# Designing an antibody Fv against a DUF6957 family protein

The target is a DUF6957 family protein from Pseudoalteromonas.

Target sequence: MKHNPFVASHFLLNGESVGLGCKDNSWHKLMRFCGELDPNLPVNVVKDWLWVNVKFDAVGQKFGPSYLIWSNNVIWSHDELPNVRSKLFVKCHKRCVFEAEDGFYILVGDGRLQDMRLIF

Starting Fv, numbered sequentially along each chain: VH: QVQLQQSGPELEKPGASVKISCKASGYDFTKRFMNWVKQSHGKSLEWIGLIFPEFDDPSYNQKFRGKATLTVDKSSSTAYMDLLSLTSEDSAVYFCARFVGHTGSFLYWGSGTPVTVSS VL: DIELTQSPAIMSASPGEKVTMTCSASSSRYFMHWYQQKSGTSPKRWIYDISNLASGVPGRFSGSGSGNSYSLTISSVEAEDDATYYCQQAGLFYSTFGSGTKVEIK

Co-folded model of the target and the binder:
Amino acid sequence: MKHNPFVASHFLLNGESVGLGCKDNSWHKLMRFCGELDPNLPVNVVKDWLWVNVKFDAVGQKFGPSYLIWSNNVIWSHDELPNVRSKLFVKCHKRCVFEAEDGFYILVGDGRLQDMRLIF
Amino acid sequence: QVQLQQSGPELEKPGASVKISCKASGYDFTKRFMNWVKQSHGKSLEWIGLIFPEFDDPSYNQKFRGKATLTVDKSSSTAYMDLLSLTSEDSAVYFCARFVGHTGSFLYWGSGTPVTVSS
Amino acid sequence: DIELTQSPAIMSASPGEKVTMTCSASSSRYFMHWYQQKSGTSPKRWIYDISNLASGVPGRFSGSGSGNSYSLTISSVEAEDDATYYCQQAGLFYSTFGSGTKVEIK
């Protein structure tokens, strides 16, 4: 979907540490955990990930959290993708499994907070 | 392209062990799960388990725990299955197989290794 | 444990007939797949994710189903369809197969 042609130009690139994620040697067990939660969703294993906080410039509208995972460092995915951009956040499990509408994102190591502002 | 080449037929006696192999080519062996499937007397298919070669990390169908042992040799892109304490019930064709996508459908299969256990 | 019950075990059909086989699953959590196997060969992926035809599978084949009941249909059988068809439910770390439906073309 094309929300706003200027979204990337307003993206803040500095970010604080998220303080979530798993160790490099434990993510294969988390793949098993994801399969037990929902075997119909794909699993992605990512490093150097961004926890993107999506902010809306909409008057009077309050909704639950709007988060995404972005990463250009994909350790493992079903389609050997060089990068991933998740759909919206559903739940975080075990402080390191980001469940999104489109699948699971296993977060290896720490990541950075990034704000993204959607302008309507 | 992707090929899974299995070792040849085995004839063994009860109580023995056998090790069968599956050599993979045409993809990054360490980054994809390798599965094993048993087919008894031409009709039944049973999933034995899988191994993720990068971590040498097998996972087994509970029915085959203690019967089958899955290992890999990453340098030769070869997966192995050991069958222990053979009985006539272990007589079957054994396939290696690789799924594609996230739903576990097996697109690639080896040609099968017949194992016969004579009493 | 997840069990798949395939029916019928064996069926006969004449060329041009419509054939339907079923696979009942104890769980609705997993994707359903189908394989064709001819005598002396490895299984071939035939239908995956309930209804997607694998590459090279003729358009006369279709898959359908939801919940606990799934079917494979051949709209007009041909002699080359003489084979055994297996259903499978699977995820990343789990797989189980049905007992098969043998289709004999007369």

All structures and outcomes here are computed predictions, and none has been tested by experiment.

## The light-chain loops near target Pro39 and Asn40

The first mutant carries light-chain Phe31→Val, and predicted affinity is essentially unchanged. The phenylalanine lies against target Asn40, whereas the shorter valine only grazes it, which suggests that this contact contributes little. The starting design remains the parent sequence, the best so far and the one on which the next mutant is built.

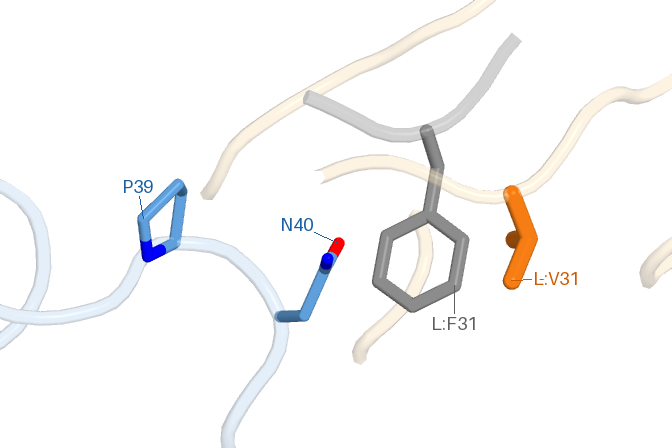
Light-chain Phe31→Val beside target Pro39 and Asn40, with the old side chain in gray, the new one in orange and target residues in blue. Only one of the repeated predictions is pictured each time, with dashes for its possible hydrogen bonds; the description keeps to bonds found in a majority of the models.

With light-chain Gly91→Asn, predicted affinity falls sharply. Glycine just brushes target Pro39, and with asparagine the Fv has no reliably predicted position on the target. The site may lack room for a side chain, or the loop may need a backbone shape that glycine adopts easily. The parent sequence keeps Gly91.

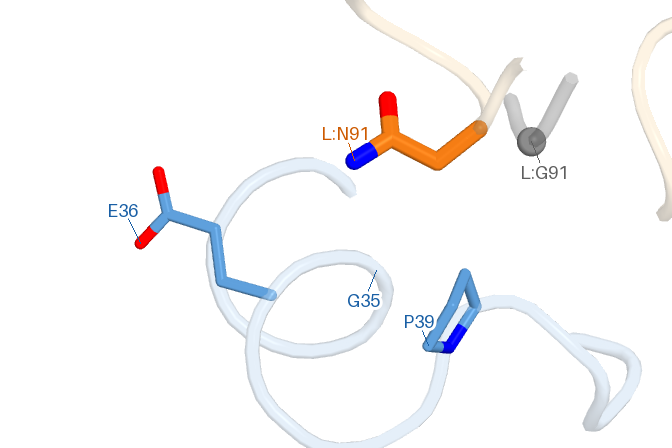
Light-chain Gly91→Asn with target Gly35, Glu36 and Pro39.

## Around target Trp27, Met31 and His78

Heavy-chain Phe55→Leu, in CDR-H2, is predicted to destabilize the complex. Phenylalanine rests against both Trp27 and His28 on a target helix, while leucine reaches only His28. Both side chains are hydrophobic, so the difference probably lies in the ring's reach and flat shape, which suit packing with tryptophan. The swap is dropped.

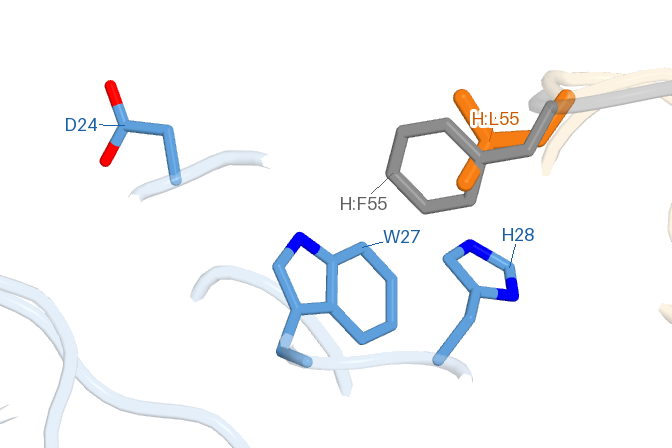
Heavy-chain Phe55→Leu with target Asp24, Trp27 and His28.

Light-chain Leu92→Ala, in CDR-L3, brings a large fall in predicted affinity. Leucine sits against target Met31 and His78, linking a helix and a loop, and the alanine mutant yields no dependable model of the complex. A methyl group is presumably too small to fill the space between them. Leucine stays.

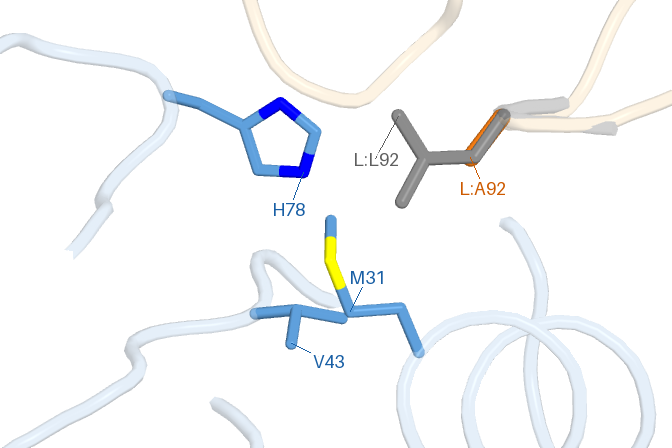
Light-chain Leu92→Ala with target Met31, Val43 and His78.

In CDR-H3, heavy-chain Gly101→Asp is predicted to destabilize the complex greatly. The glycine backbone forms a hydrogen bond with target His78, but the mutant's placement is too uncertain to assign contacts. Aspartate can pair well with histidine, yet a backbone bond requires a close approach that an added side chain may obstruct. The parent sequence is unchanged.

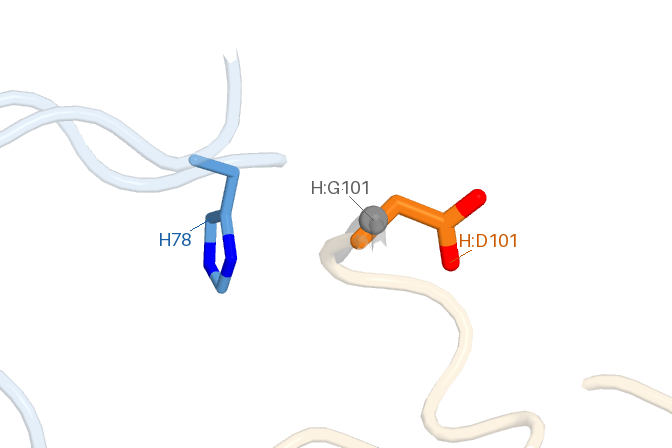
Heavy-chain Gly101→Asp next to target His78.

## CDR-H1 and the contacts along the target helix

The next mutant combines heavy-chain Phe33→His with light-chain Leu92→Glu/Phe93→Tyr, and predicted affinity falls steeply. In the parent sequence, each of these residues touches target Met31. Light-chain Leu92 also meets target His78, and light-chain Phe93 meets target Arg32. No trustworthy arrangement emerges for the mutant. Placing a charged glutamate against methionine is a plausible cost, although this mutant alone cannot separate the three swaps. The combination is discarded.

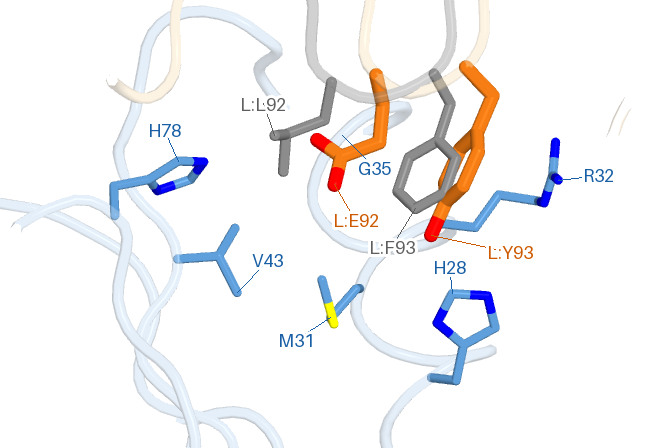
Light-chain Leu92→Glu/Phe93→Tyr with target residues including His28, Met31, Arg32 and His78.

When heavy-chain Phe33→His is made alone, predicted affinity rises. Phenylalanine's packing with target Met31 gives way to a hydrogen bond from the new histidine to target His28. Histidine keeps a flat ring while adding nitrogens that can donate or accept a hydrogen bond, which likely suits this polar neighbor. His33 enters the parent sequence.

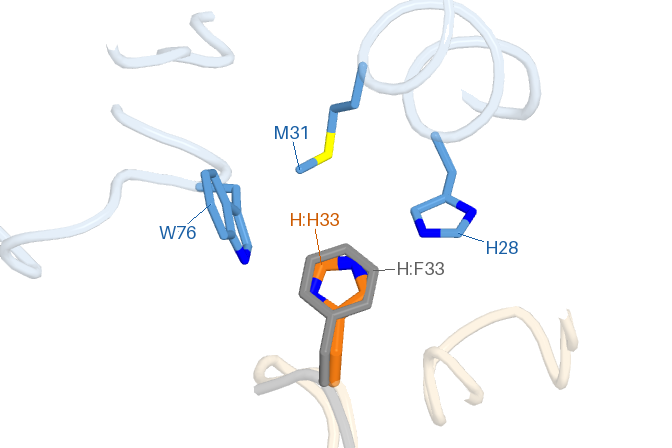
Heavy-chain Phe33→His with target His28, Met31 and Trp76.

Heavy-chain Arg32→His/His33→Lys/Phe52→Leu is predicted to destabilize the complex. At heavy-chain position 32, histidine touches and hydrogen-bonds to target Glu80, but arginine's salt bridge to that residue and its bond to the target Ser77 backbone are gone. Lysine at 33 loses the bond to target His28 and finds no lasting partner. Leucine at 52 contacts target Met31 in place of Trp27, His28 and Trp76.

Elsewhere, heavy-chain Lys31 and Gly101 gain hydrogen bonds to target Ile75 and Asp79, respectively, while heavy-chain Asp28 comes near the like charge of target Glu80. The new bonds apparently do not offset the other changes, but no single swap can be blamed. None is carried forward.

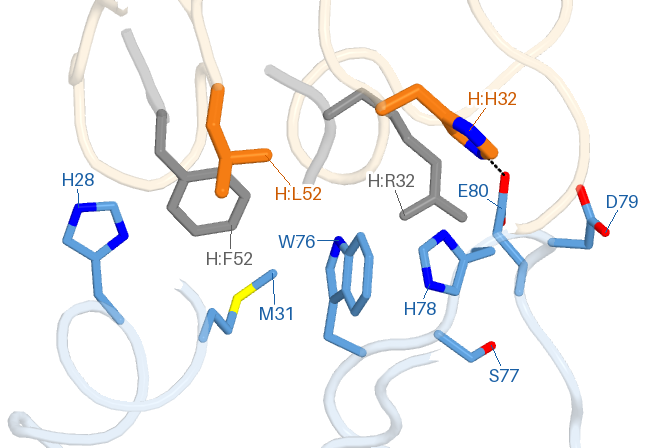
Heavy-chain Arg32→His/Phe52→Leu with target His28, Met31 and the loop from Trp76 to Glu80.

Light-chain Phe93→Tyr is predicted to stabilize the complex. In the current parent sequence, phenylalanine lies against target His28, Met31 and Arg32, and tyrosine retains Met31 and Arg32. No new hydrogen bond appears, so the contacts do not explain the gain. Tyr93 is kept.

The new parent sequence differs from the earlier mutant containing light-chain Leu92→Glu only at position 92. That isolates glutamate as the damaging swap and, together with the alanine result, suggests a need for nonpolar bulk there.

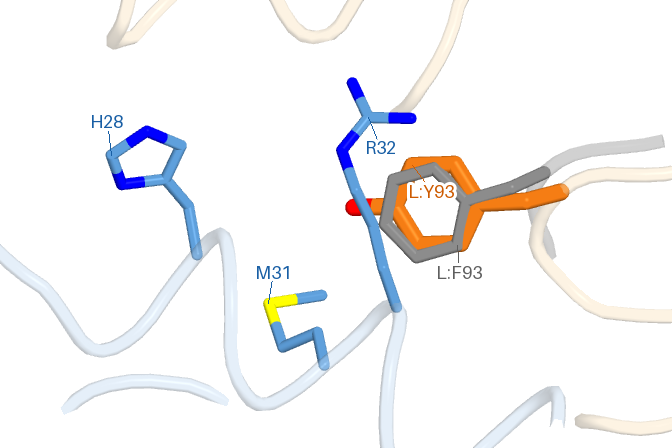
Light-chain Phe93→Tyr with target His28, Met31 and Arg32.

Heavy-chain Pro58→Thr leaves predicted affinity about where it was. Proline scarcely reaches target Arg32, whereas threonine makes a backbone hydrogen bond to it. Meanwhile, heavy-chain Ser59 loses its own bond to that arginine, and light-chain Phe31 no longer packs against target Asn40. The gain and losses may cancel, and the parent sequence retains proline.

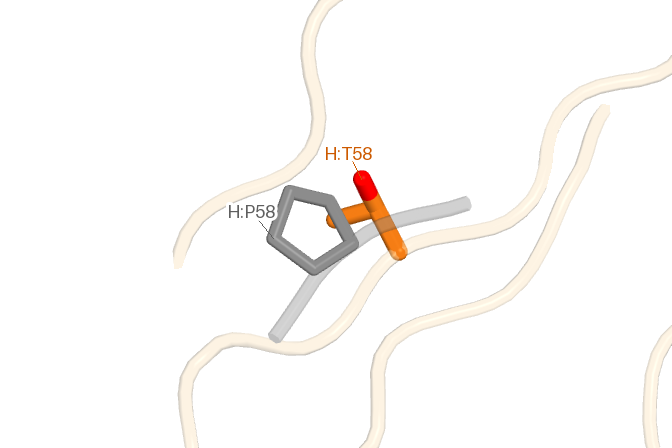
Heavy-chain Pro58→Thr, with no target residue near enough to be drawn.

## The target loops around Asn40 and Ser77

Predicted affinity falls sharply with heavy-chain Lys31→Phe/Arg32→Lys/His102→Val. In the parent sequence, heavy-chain Lys31 leans on target Trp76 and makes a backbone hydrogen bond to it, while heavy-chain Arg32 bonds to the backbone of target Ser77. Heavy-chain His102 bonds to the backbone of target Asn40 and nestles among Asn40, Leu41, Pro42 and His78.

The mutant cannot be placed on the target with confidence. Valine lacks both the ring and the hydrogen-bonding groups of histidine, but either of the other swaps could also be responsible. All three are set aside.

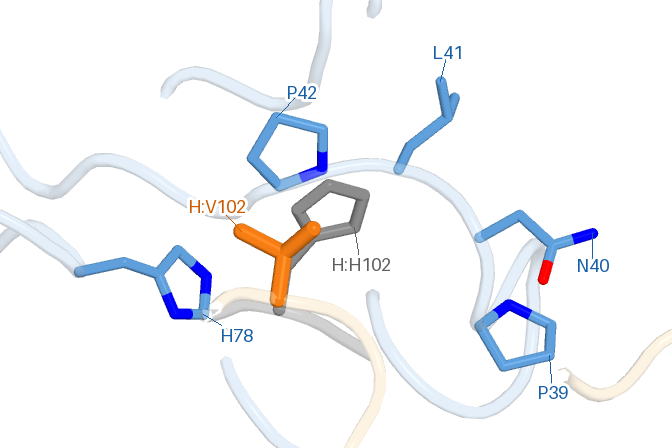
Heavy-chain His102→Val, overlaid on the earlier design's pose, with target Pro39, Asn40, Leu41, Pro42 and His78.

The single swap heavy-chain Arg32→Leu is predicted to destabilize the complex. Arginine reaches the backbone of target Ser77, while leucine makes no persistent contact with the target. Histidine also lost this bond, so the position seems to need length as well as a hydrogen-bond donor. Arginine remains.

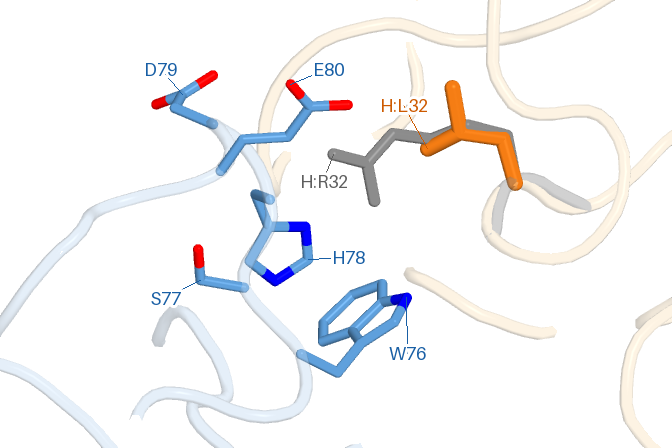
Heavy-chain Arg32→Leu beside the target loop from Trp76 to Glu80.

For light-chain Gly91→Phe, predicted affinity falls by a wide margin. The ring turns glycine's glancing contact with target Pro39 into real packing, but heavy-chain Glu54 loses its contact with target Trp27. Added bulk may shift how the whole Fv sits. Since polar asparagine and nonpolar phenylalanine both fare badly, glycine's small size or backbone freedom probably matters more than polarity. Glycine is retained.

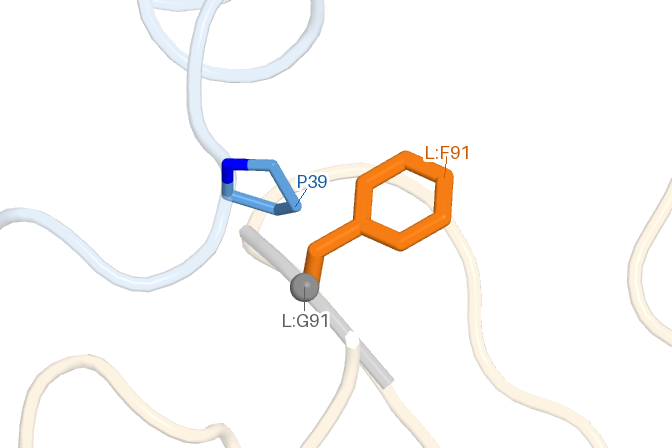
Light-chain Gly91→Phe next to target Pro39.

## CDR-H2, CDR-H3 and the light-chain loops

Heavy-chain Pro58→Thr/Phe99→Pro together with light-chain Phe31→Val is predicted to stabilize the complex. Threonine again adds a backbone hydrogen bond to target Arg32, and valine again loosens the contact with target Asn40. Neither phenylalanine nor proline at heavy-chain 99 touches the target consistently.

The threonine and valine swaps each made little difference alone, although valine was tested in an earlier parent sequence. Proline might shape or stiffen CDR-H3, but it has not been tested separately, and the contacts leave the gain unexplained. All three swaps join the parent sequence.

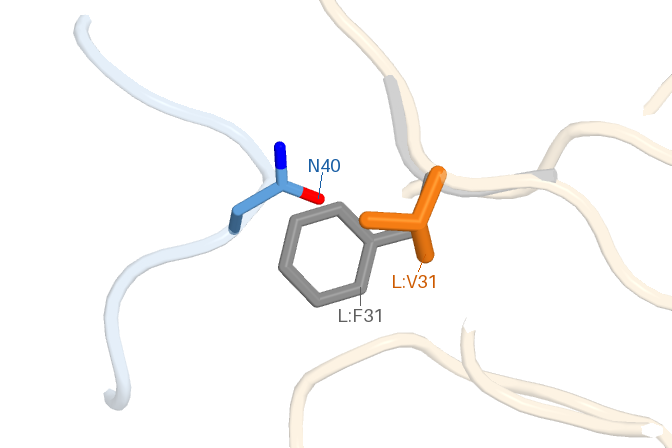
Light-chain Phe31→Val next to target Asn40.

Heavy-chain Phe55→Val together with light-chain Val31→Phe/Tyr93→Arg is predicted to destabilize the complex severely. Valine at heavy-chain 55, like leucine before it, keeps target His28 but loses Trp27. Light-chain Phe31 regains its packing with target Asn40. Light-chain Arg93 gives up target Met31 and lies against target Arg32, bringing positive charges together.

CDR-H2 loosens as well: heavy-chain Phe52 loses its packing with target Met31, heavy-chain Asp57 its packing with target His28, and heavy-chain Thr58 its bond to target Arg32. Repulsion and lost aromatic packing are both plausible causes, in unknown proportion. The parent sequence stands.

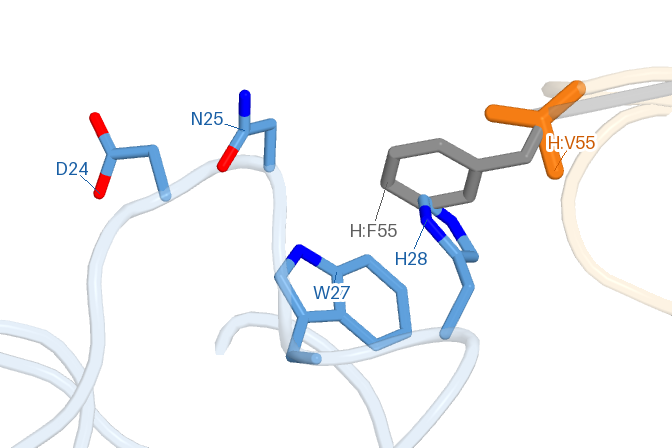
Heavy-chain Phe55→Val with target Asp24, Asn25, Trp27 and His28.

## The interface as a whole

The best design carries heavy-chain Phe33→His/Pro58→Thr/Phe99→Pro and light-chain Phe31→Val/Phe93→Tyr. Its predicted affinity is far above that of the starting Fv, and its interface is modelled with confidence.

Final Fv: VH: QVQLQQSGPELEKPGASVKISCKASGYDFTKRHMNWVKQSHGKSLEWIGLIFPEFDDTSYNQKFRGKATLTVDKSSSTAYMDLLSLTSEDSAVYFCARPVGHTGSFLYWGSGTPVTVSS VL: DIELTQSPAIMSASPGEKVTMTCSASSSRYVMHWYQQKSGTSPKRWIYDISNLASGVPGRFSGSGSGNSYSLTISSVEAEDDATYYCQQAGLYYSTFGSGTKVEIK

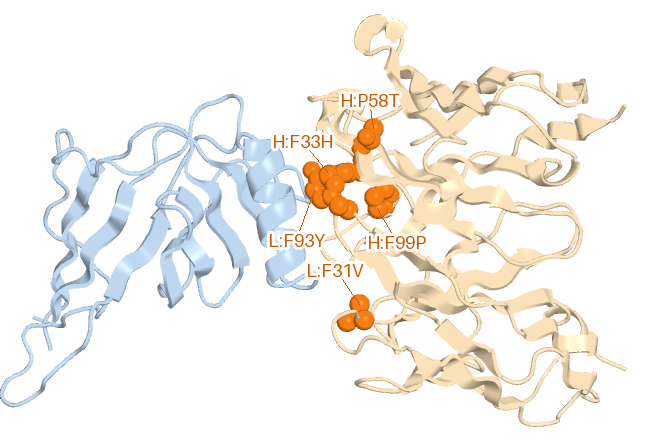
The final complex, with the target in pale blue, the binder in pale orange and side chains that differ from the start as orange spheres.

Along the target helix, the predictions favor rings and nonpolar bulk. Heavy-chain Phe52 covers target Trp27, Met31 and nearby Trp76, and heavy-chain Phe55 covers target Trp27 and His28. Light-chain Leu92 and Tyr93 both meet target Met31. Target Arg32 takes a salt bridge from heavy-chain Asp57 and a backbone hydrogen bond with heavy-chain Thr58. Histidine is favored over phenylalanine at heavy-chain 33, although its bond to target His28 is not among the final model's contacts.

Along the target loops, the predictions favor hydrogen bonds involving backbone atoms. Heavy-chain Arg32 reaches the backbone of target Ser77 and His78, heavy-chain His102 that of target Asn40, and light-chain Arg29, which was never varied, that of target Glu36 and Leu37. Heavy-chain Lys31 and Gly101 use their own backbones to hold target Trp76 and His78.

The predictions also favor keeping glycine at heavy-chain 101 and light-chain 91, while light-chain 31 tolerates either phenylalanine or valine. They argue against a small or acidic residue at light-chain 92, an aliphatic replacement at heavy-chain 32 or 55 and, less certainly, a positive charge facing target Arg32.